# Mutational analysis of a nanobody designed against GroES

The target was the co-chaperonin GroES from Parachlamydiaceae: MTAKTKIRPLGDRVVVQRAKAATSKGGILLPDSAQEKPREGHVIAAGPGKLSENGQLEPISVKIGDRILFGAYAGTEVKDNEEDYLILSESDILGILS

The starting binder was a nanobody (VHH) of 124 residues: EVQLLESGGGEVQPGGSLRLSCAASGFTLSDYHMSWYRQAPGKQREWVSIIYHTGWTRYAESVKGRFTISRDNAKNTLYLQMSSLRAEDTAVYYCARSDPYYSGYIDEDSYDYWGQGTLVTVKP

Predicted starting complex, target first:
């Protein structure tokens, strides 16, 4: 039996399975301003959203299964059973990829 | 009325192949996450595969490389192509639907509709 810890995301948070790194490209590294490339992943769990000032629930804009783009240092890394997971808030997400 | 109807089960020799179908009615299949589960006699139901509404697929480790989930949106039908079948694949196979806006994880508690199941028997 696999005993996996599940993290239930609260508020506008999501659990993301990061895309595995592509093959490295050889050649010269770019200047410092180009070193922090955005990362990709798939949403595997999503919180219910945030309450507005009126107390109404504002659902999160992404759905489970979405492929997303986010900043290189965004979120909190969690490792479980050799899987790399990342916890992001909605504001950490730069966009949804088609 | 939402309905899911599995078919394609049967008896097969080890190493053989089968394709299961799950005909959906009462909703547009591609708007939802769709999964296959299976239950062997005397065992708990276990997850086999999922296709998210986006088309992203995942598989249980025990079936990776042997099973392929897919869908035909024009026919509103979910498929599970099974190959390299083994005796331990003998089970009743179920399809299930989950709302794409379900909060939390997509797991057994997230599915709102289940099919009746189709039996797959892999002979010893």

The modelled site centred on two stretches of the target, H42 to P48 and K63 to D66, each part strand and part loop. Beside them lay the target's N-terminal loop and its strand residues Q17, E83 and Y85. The starting nanobody approached through CDR2 and CDR3.

All structures and binding effects described here were computed, and none of the binders was made or assayed. Each design was compared with the parent sequence, meaning the best one up to that point, and replaced it only if predicted to bind more tightly. Numbering is sequential along each chain, and residues belong to the binder unless identified as the target's.

## 1. H33A

H33A, in CDR1, was predicted to bind more weakly than the starting sequence. The histidine had only grazed target I64, yet the alanine variant could not be placed reliably on the target. So light a contact hardly explained the loss, although the ring may have helped support neighbouring binder loops.

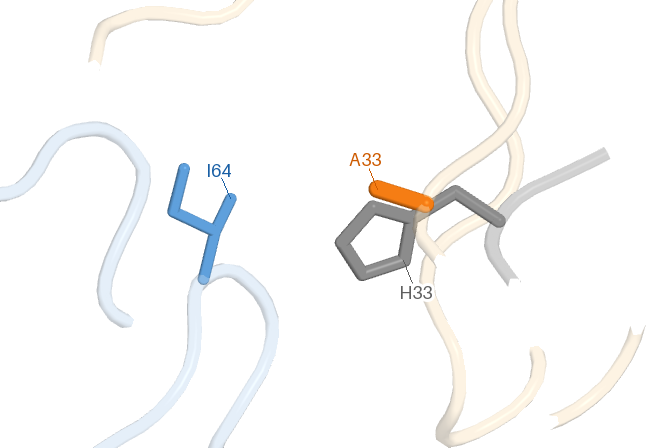
H33A beside target I64, with the old side chain in gray, the new one in orange and the target in blue. Only one of the repeated predictions is pictured each time, with dashes for its possible hydrogen bonds; the text counts only contacts that most of the models share.

## 2. H33W

H33W came out behind in the prediction. The histidine's marginal contact with target I64 gave way to an uncertain binding geometry. As neither shrinking nor enlarging the side chain helped, the position may prefer a polar residue of moderate size.

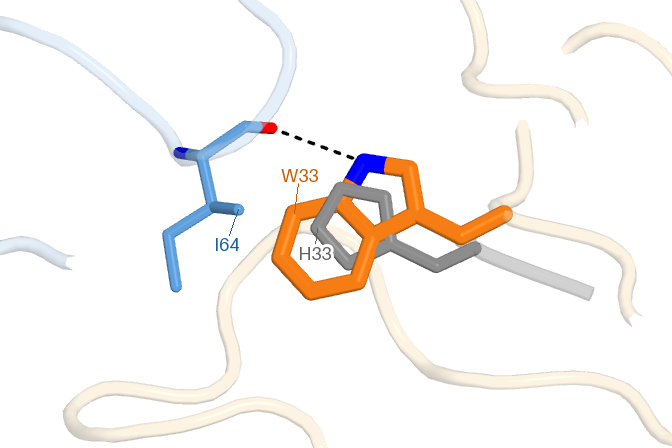
H33W, shown with target I64.

## 3. Y52W

Predicted binding was weaker with Y52W, in CDR2. The tyrosine had rested against target I64 and G65, whereas no dependable complex emerged with tryptophan. Glycine lets a ring lie close to the backbone, and the larger indole may not have fitted that space.

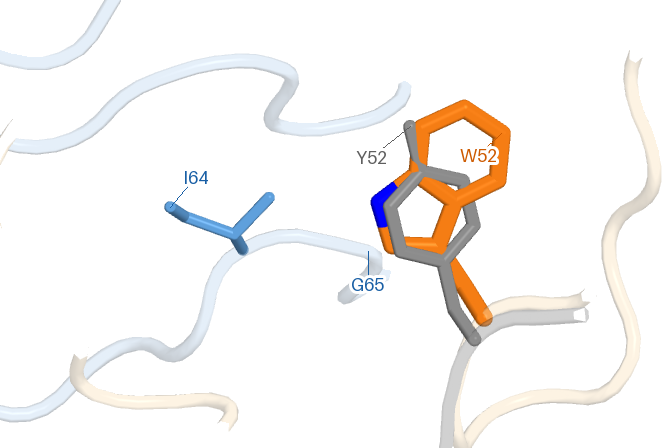
Y52W next to target I64 and G65.

## 4. S103T

The CDR3 mutation S103T was predicted to boost binding and entered the parent sequence. Serine had lain against target P48, while threonine covered both G47 and P48 of that target loop. Threonine keeps the hydroxyl and adds a methyl group, which probably gave a closer fit to the glycine and proline surface.

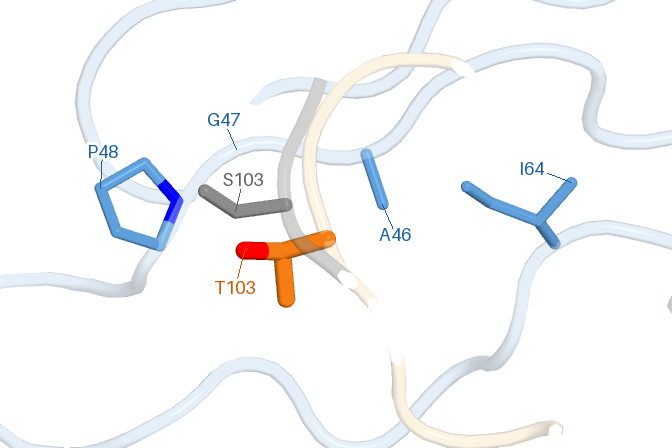
S103T with target A46, G47, P48 and I64.

## 5. W56F

W56F, in CDR2, was predicted to bind more weakly than the new parent sequence. Tryptophan had spanned target H42 and I44, and with phenylalanine the nanobody's placement became uncertain. In this background, the smaller ring may have covered too little of the strand.

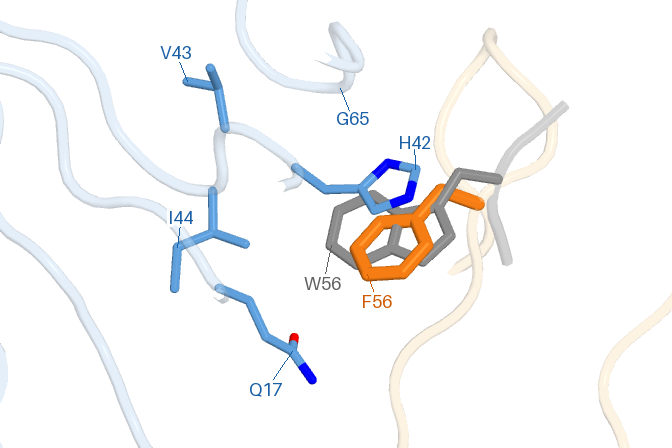
W56F among target Q17, H42, V43, I44 and G65.

## 6. T54S

With T54S, predicted binding was much stronger, and the mutation was carried forward alongside S103T. Both residues hydrogen-bonded from CDR2 to the backbone of target G65, but only threonine also pressed against that glycine. Removing the methyl group may have relieved crowding while preserving the bond, though the contacts alone did not account for so large a gain.

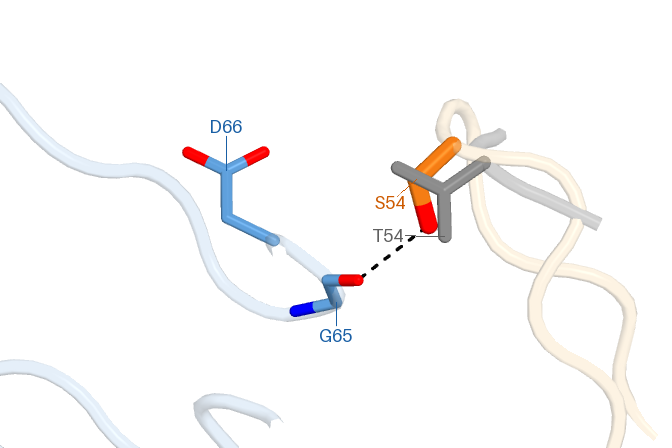
T54S beside target G65 and D66.

## 7. W56F in the S54 background

Repeated in the parent sequence that now carried S54, W56F came out far behind in the prediction. Tryptophan had reached target H42 and G65, and phenylalanine kept only the former. R58 gained a hydrogen bond to target Q17, but H53 lost its bond to target D66 and Y105 left target I44. The smaller ring therefore seemed to disturb both binding loops.

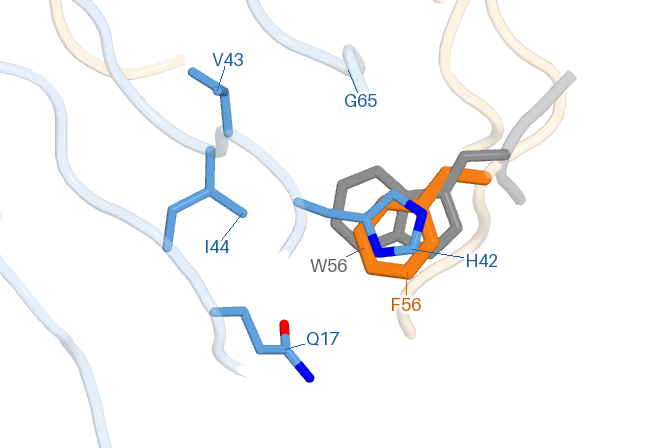
W56F with target H42, G65 and nearby Q17, V43 and I44.

## 8. R58D/Y102D

R58D/Y102D was predicted to diminish binding greatly. R58 in CDR2 had leaned on target I44, whereas D58 found no lasting partner. Position 102 in CDR3 merely brushed target I64 before and after. A new hydrogen bond from H33 to the backbone of target I64, and contact between W56 and target I44, did not compensate. Carboxylates may have been poorly suited to the two isoleucines, but neither mutation was examined alone.

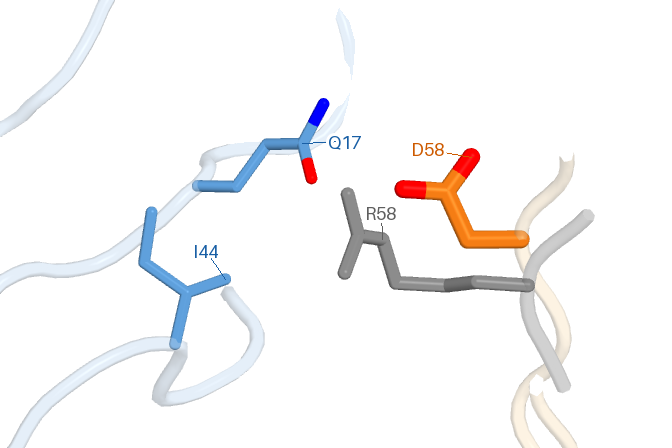
R58D near target Q17 and I44.

## 9. T103S

The reversion T103S was predicted to bind more weakly, so threonine stayed. Its snug fit against target G47 and P48 dwindled to glancing contacts with target A46, G47 and P48. This agreed with design 4 and again suggested that the methyl group filled useful space.

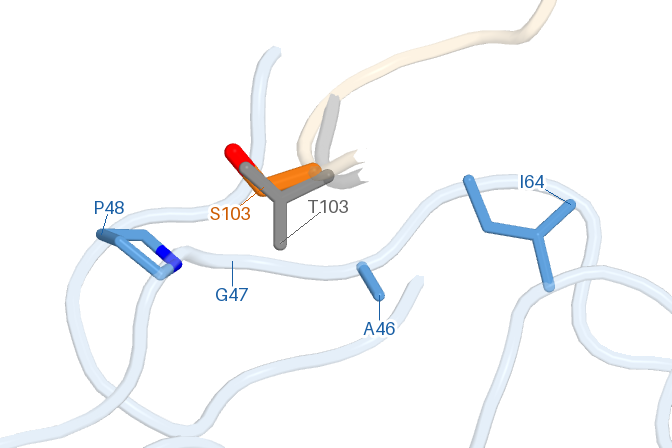
T103S alongside target A46, G47, P48 and I64.

## 10. Y105F

Predicted binding was weaker for Y105F, in CDR3. Tyrosine had nestled among target K6, I7, I44 and A45 and hydrogen-bonded to the backbone of target I7. Phenylalanine lacked that bond and lay against target K6 and R8, while W56 moved from target G65 to target I44. The hydroxyl probably anchored the ring between the target's N-terminal loop and the adjacent strand.

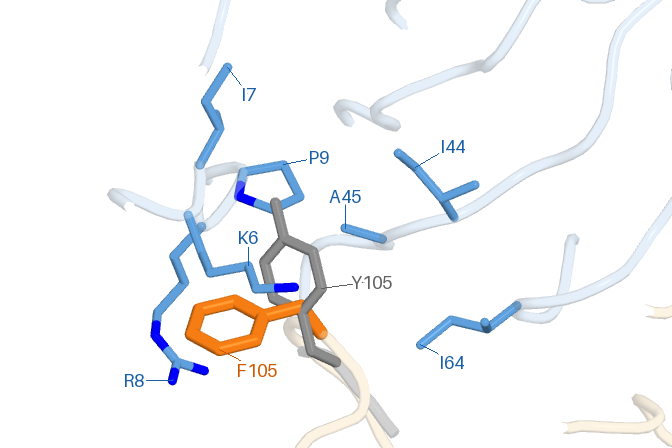
Y105F with target K6 to P9, I44, A45 and I64.

## 11. H33N/W56F

H33N/W56F came out ahead in the prediction, and both mutations joined T54S and S103T in the parent sequence. Where histidine had scarcely reached target I64, asparagine sat against it and hydrogen-bonded to its backbone, a task well suited to a short amide. F56 again retained target H42 and lost target G65.

The nanobody also shifted. Framework W47 met target A3, and H53 gained contact with target G65 and a hydrogen bond to the backbone of target D66. In exchange, G104 lost its backbone bond to target A46, and Y105 lost its bond to target I7 and its contact with target I44. Since W56F alone had fallen far behind in the same background, H33N probably drove the gain, either directly or by making the smaller ring acceptable.

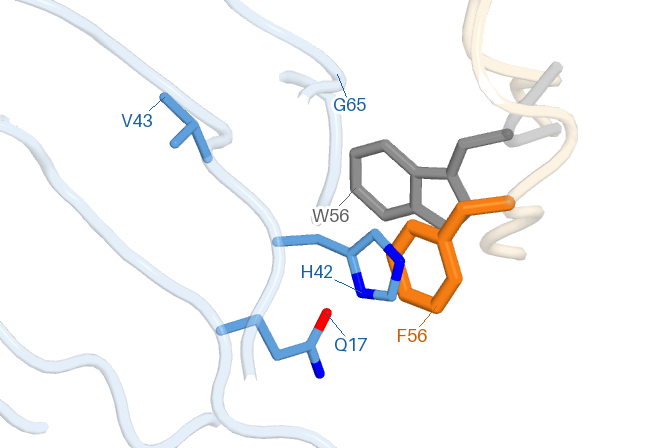
W56F facing target Q17, H42, V43 and G65.

## 12. Y52D

Y52D was predicted to bind far more weakly than the updated parent sequence. The ring that had covered target I64 and G65 was gone, and no convincing bound arrangement was found. A short, charged side chain would cover little of this patch and be costly to bury. Together with Y52W, this suggested a need for a ring of about tyrosine's size.

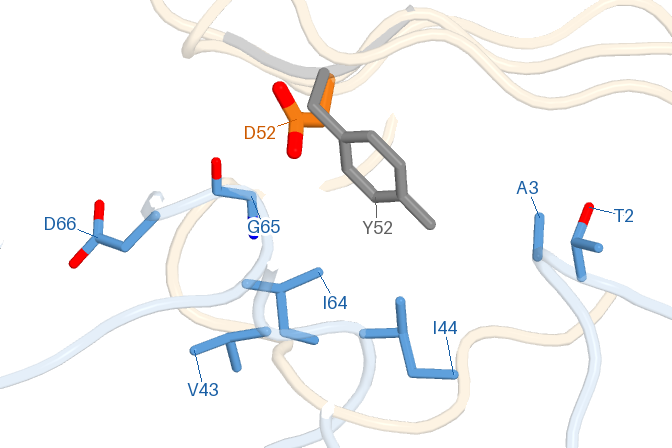
Y52D, overlaid on the parent sequence's pose, with target residues including I44, I64, G65 and D66.

## 13. H53R/Y59Q

Predicted binding was much weaker with the CDR2 pair H53R/Y59Q. Histidine had lain along target K63, G65 and D66, hydrogen-bonding to the backbone of target I64 and to both backbone and side chain of target D66. Arginine kept the bond to target I64 and formed a salt bridge with target D66, but lost the other backbone bond and brought its positive charge close to target K63. Q59 lost the tyrosine's faint contact with target T2.

Elsewhere, S54 and G104 gained hydrogen bonds while W47, T103 and I106 lost contacts. Repulsion and poorer fit at position 53 were plausible causes, although Y59Q may have contributed.

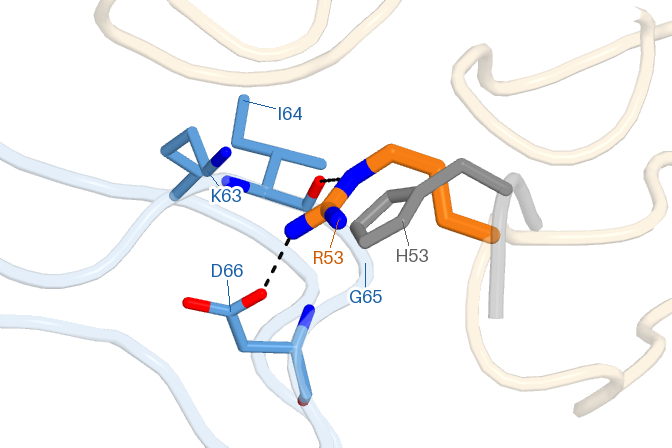
H53R against target K63, I64, G65 and D66.

## 14. N33P

N33P fell far behind in the prediction. Proline cannot donate a hydrogen bond, and it kept none of asparagine's hold on target I64. The nanobody moved, restoring the G104 and Y105 interactions given up in design 11, but W47 left target A3 and H53 lost its bonds to the backbone of target I64 and D66. Bonding to this stretch of backbone appeared to matter more than the recovered CDR3 contacts, though proline may also have distorted CDR1.

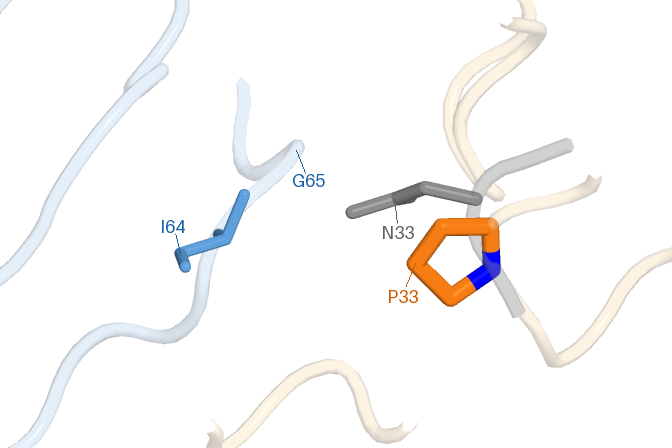
N33P near target I64 and G65.

## 15. R58L/T103V

R58L/T103V was predicted to diminish binding. In the parent sequence, R58 now formed a salt bridge with target E83, hydrogen-bonded to target Q17 and Y85, and lay against target T2 and I44. Leucine only skimmed target Q17 and I44. Valine, similar in shape to threonine, retained target G47 and P48 but lost target A46, and the nanobody changed position. Losing the arginine's polar network seemed the likelier cause, but the two mutations were not separated.

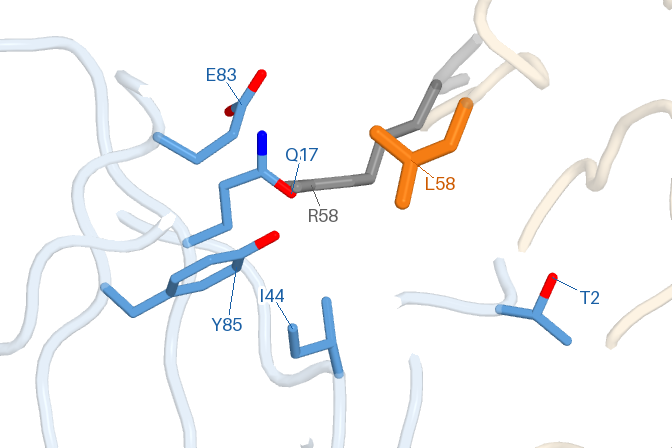
R58L with target T2, Q17, I44, E83 and Y85.

## 16. H53P

H53P was predicted to bind much more weakly. Histidine's close engagement with target K63 to D66 gave way to a complex that could not be modelled with confidence. Proline removes the imidazole's hydrogen-bonding groups and restricts the backbone, so it may have cost both direct bonds and the shape of CDR2.

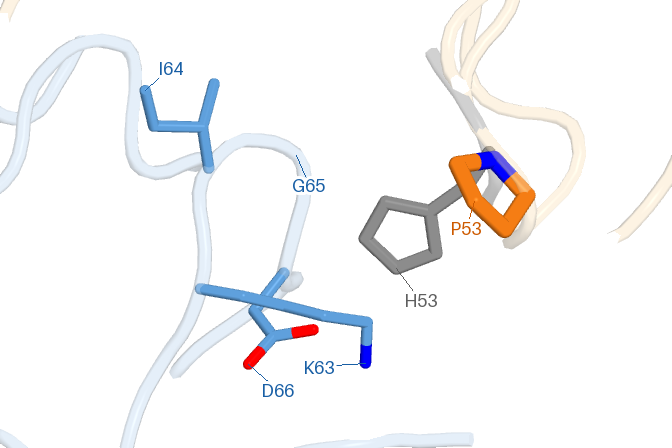
H53P beside the target segment K63 to D66.

## 17. P100V

For P100V, in CDR3, predicted binding was far weaker. Both residues touched target K63 and made a main-chain hydrogen bond with target I64, so local contacts did not explain the result. G104 and Y105 regained backbone partners, while N33, W47 and H53 lost packing against target I64, A3 and K63, respectively. Proline's rigidity may have held CDR3 in a shape that suited the rest of the interface.

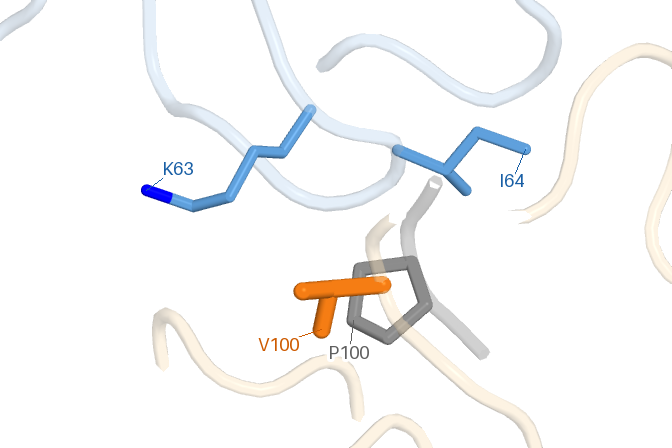
P100V next to target K63 and I64.

## 18. R58Y

R58Y came out behind in the prediction. Tyrosine made no persistent contact, forfeiting arginine's links to target Q17, E83 and Y85 as well as its packing. The nanobody settled differently, with gains at G104 and I106 and losses at N33, W47 and T103. Taken with the aspartate and leucine designs, this single mutation suggested that the position favoured a long, positively charged hydrogen-bond donor.

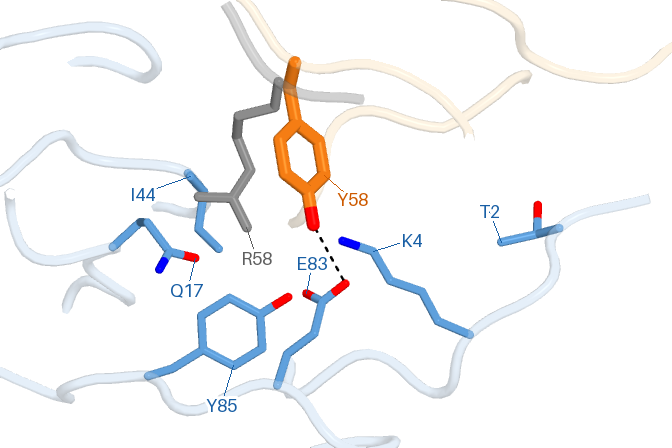
R58Y among target T2, K4, Q17, I44, E83 and Y85.

## 19. S54Y

S54Y was predicted to diminish binding sharply. Serine had hydrogen-bonded to the backbone of target G65, whereas the tyrosine variant had no well-defined position on the target. Serine, threonine and tyrosine all carry a hydroxyl, and the advantage of the smallest implied that space here was tight.

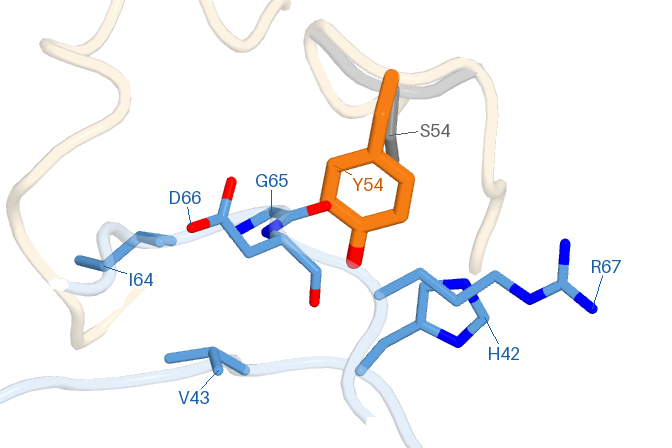
S54Y, overlaid on the parent sequence's pose, with target H42, V43 and I64 to R67.

## What the predictions favoured

The best sequence overall was design 11, which carried H33N/T54S/W56F/S103T. It was predicted to bind far more tightly than the starting nanobody, and its interface was modelled with moderate confidence.

Its sequence was: EVQLLESGGGEVQPGGSLRLSCAASGFTLSDYNMSWYRQAPGKQREWVSIIYHSGFTRYAESVKGRFTISRDNAKNTLYLQMSSLRAEDTAVYYCARSDPYYTGYIDEDSYDYWGQGTLVTVKP

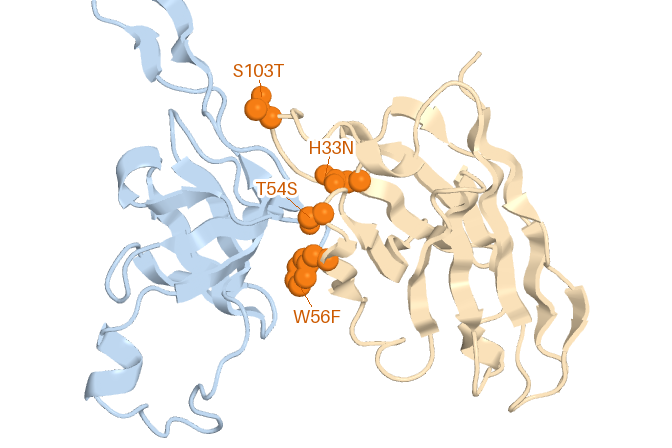
The whole final complex, with the target in pale blue, the binder in pale orange and the side chains that differ from the start as orange spheres.

The predictions chiefly favoured a close fit along target K63 to D66, with hydrogen bonds to its backbone. This came from a short amide at binder position 33, a tyrosine ring at 52, histidine at 53, a small hydroxyl side chain at 54 and proline at 100. Around that core, they favoured arginine at 58 to reach target Q17, E83 and Y85, and threonine at 103 against target G47 and P48.

Other preferences were tied to their background. Phenylalanine at 56 came out ahead only together with N33. Tyrosine was preferred to phenylalanine at 105, but that comparison preceded the shift that removed its hydrogen bond to target I7.

The changes to avoid were alanine or tryptophan at 33, proline at 33 or 53, added bulk at 52 or 54, negative charge at 52, and loss of R58 or P100. Arginine at 53, beside target K63, was also suspect, although it was seen only in a double mutant. New contacts elsewhere did not make up for disturbing these positions in the predictions.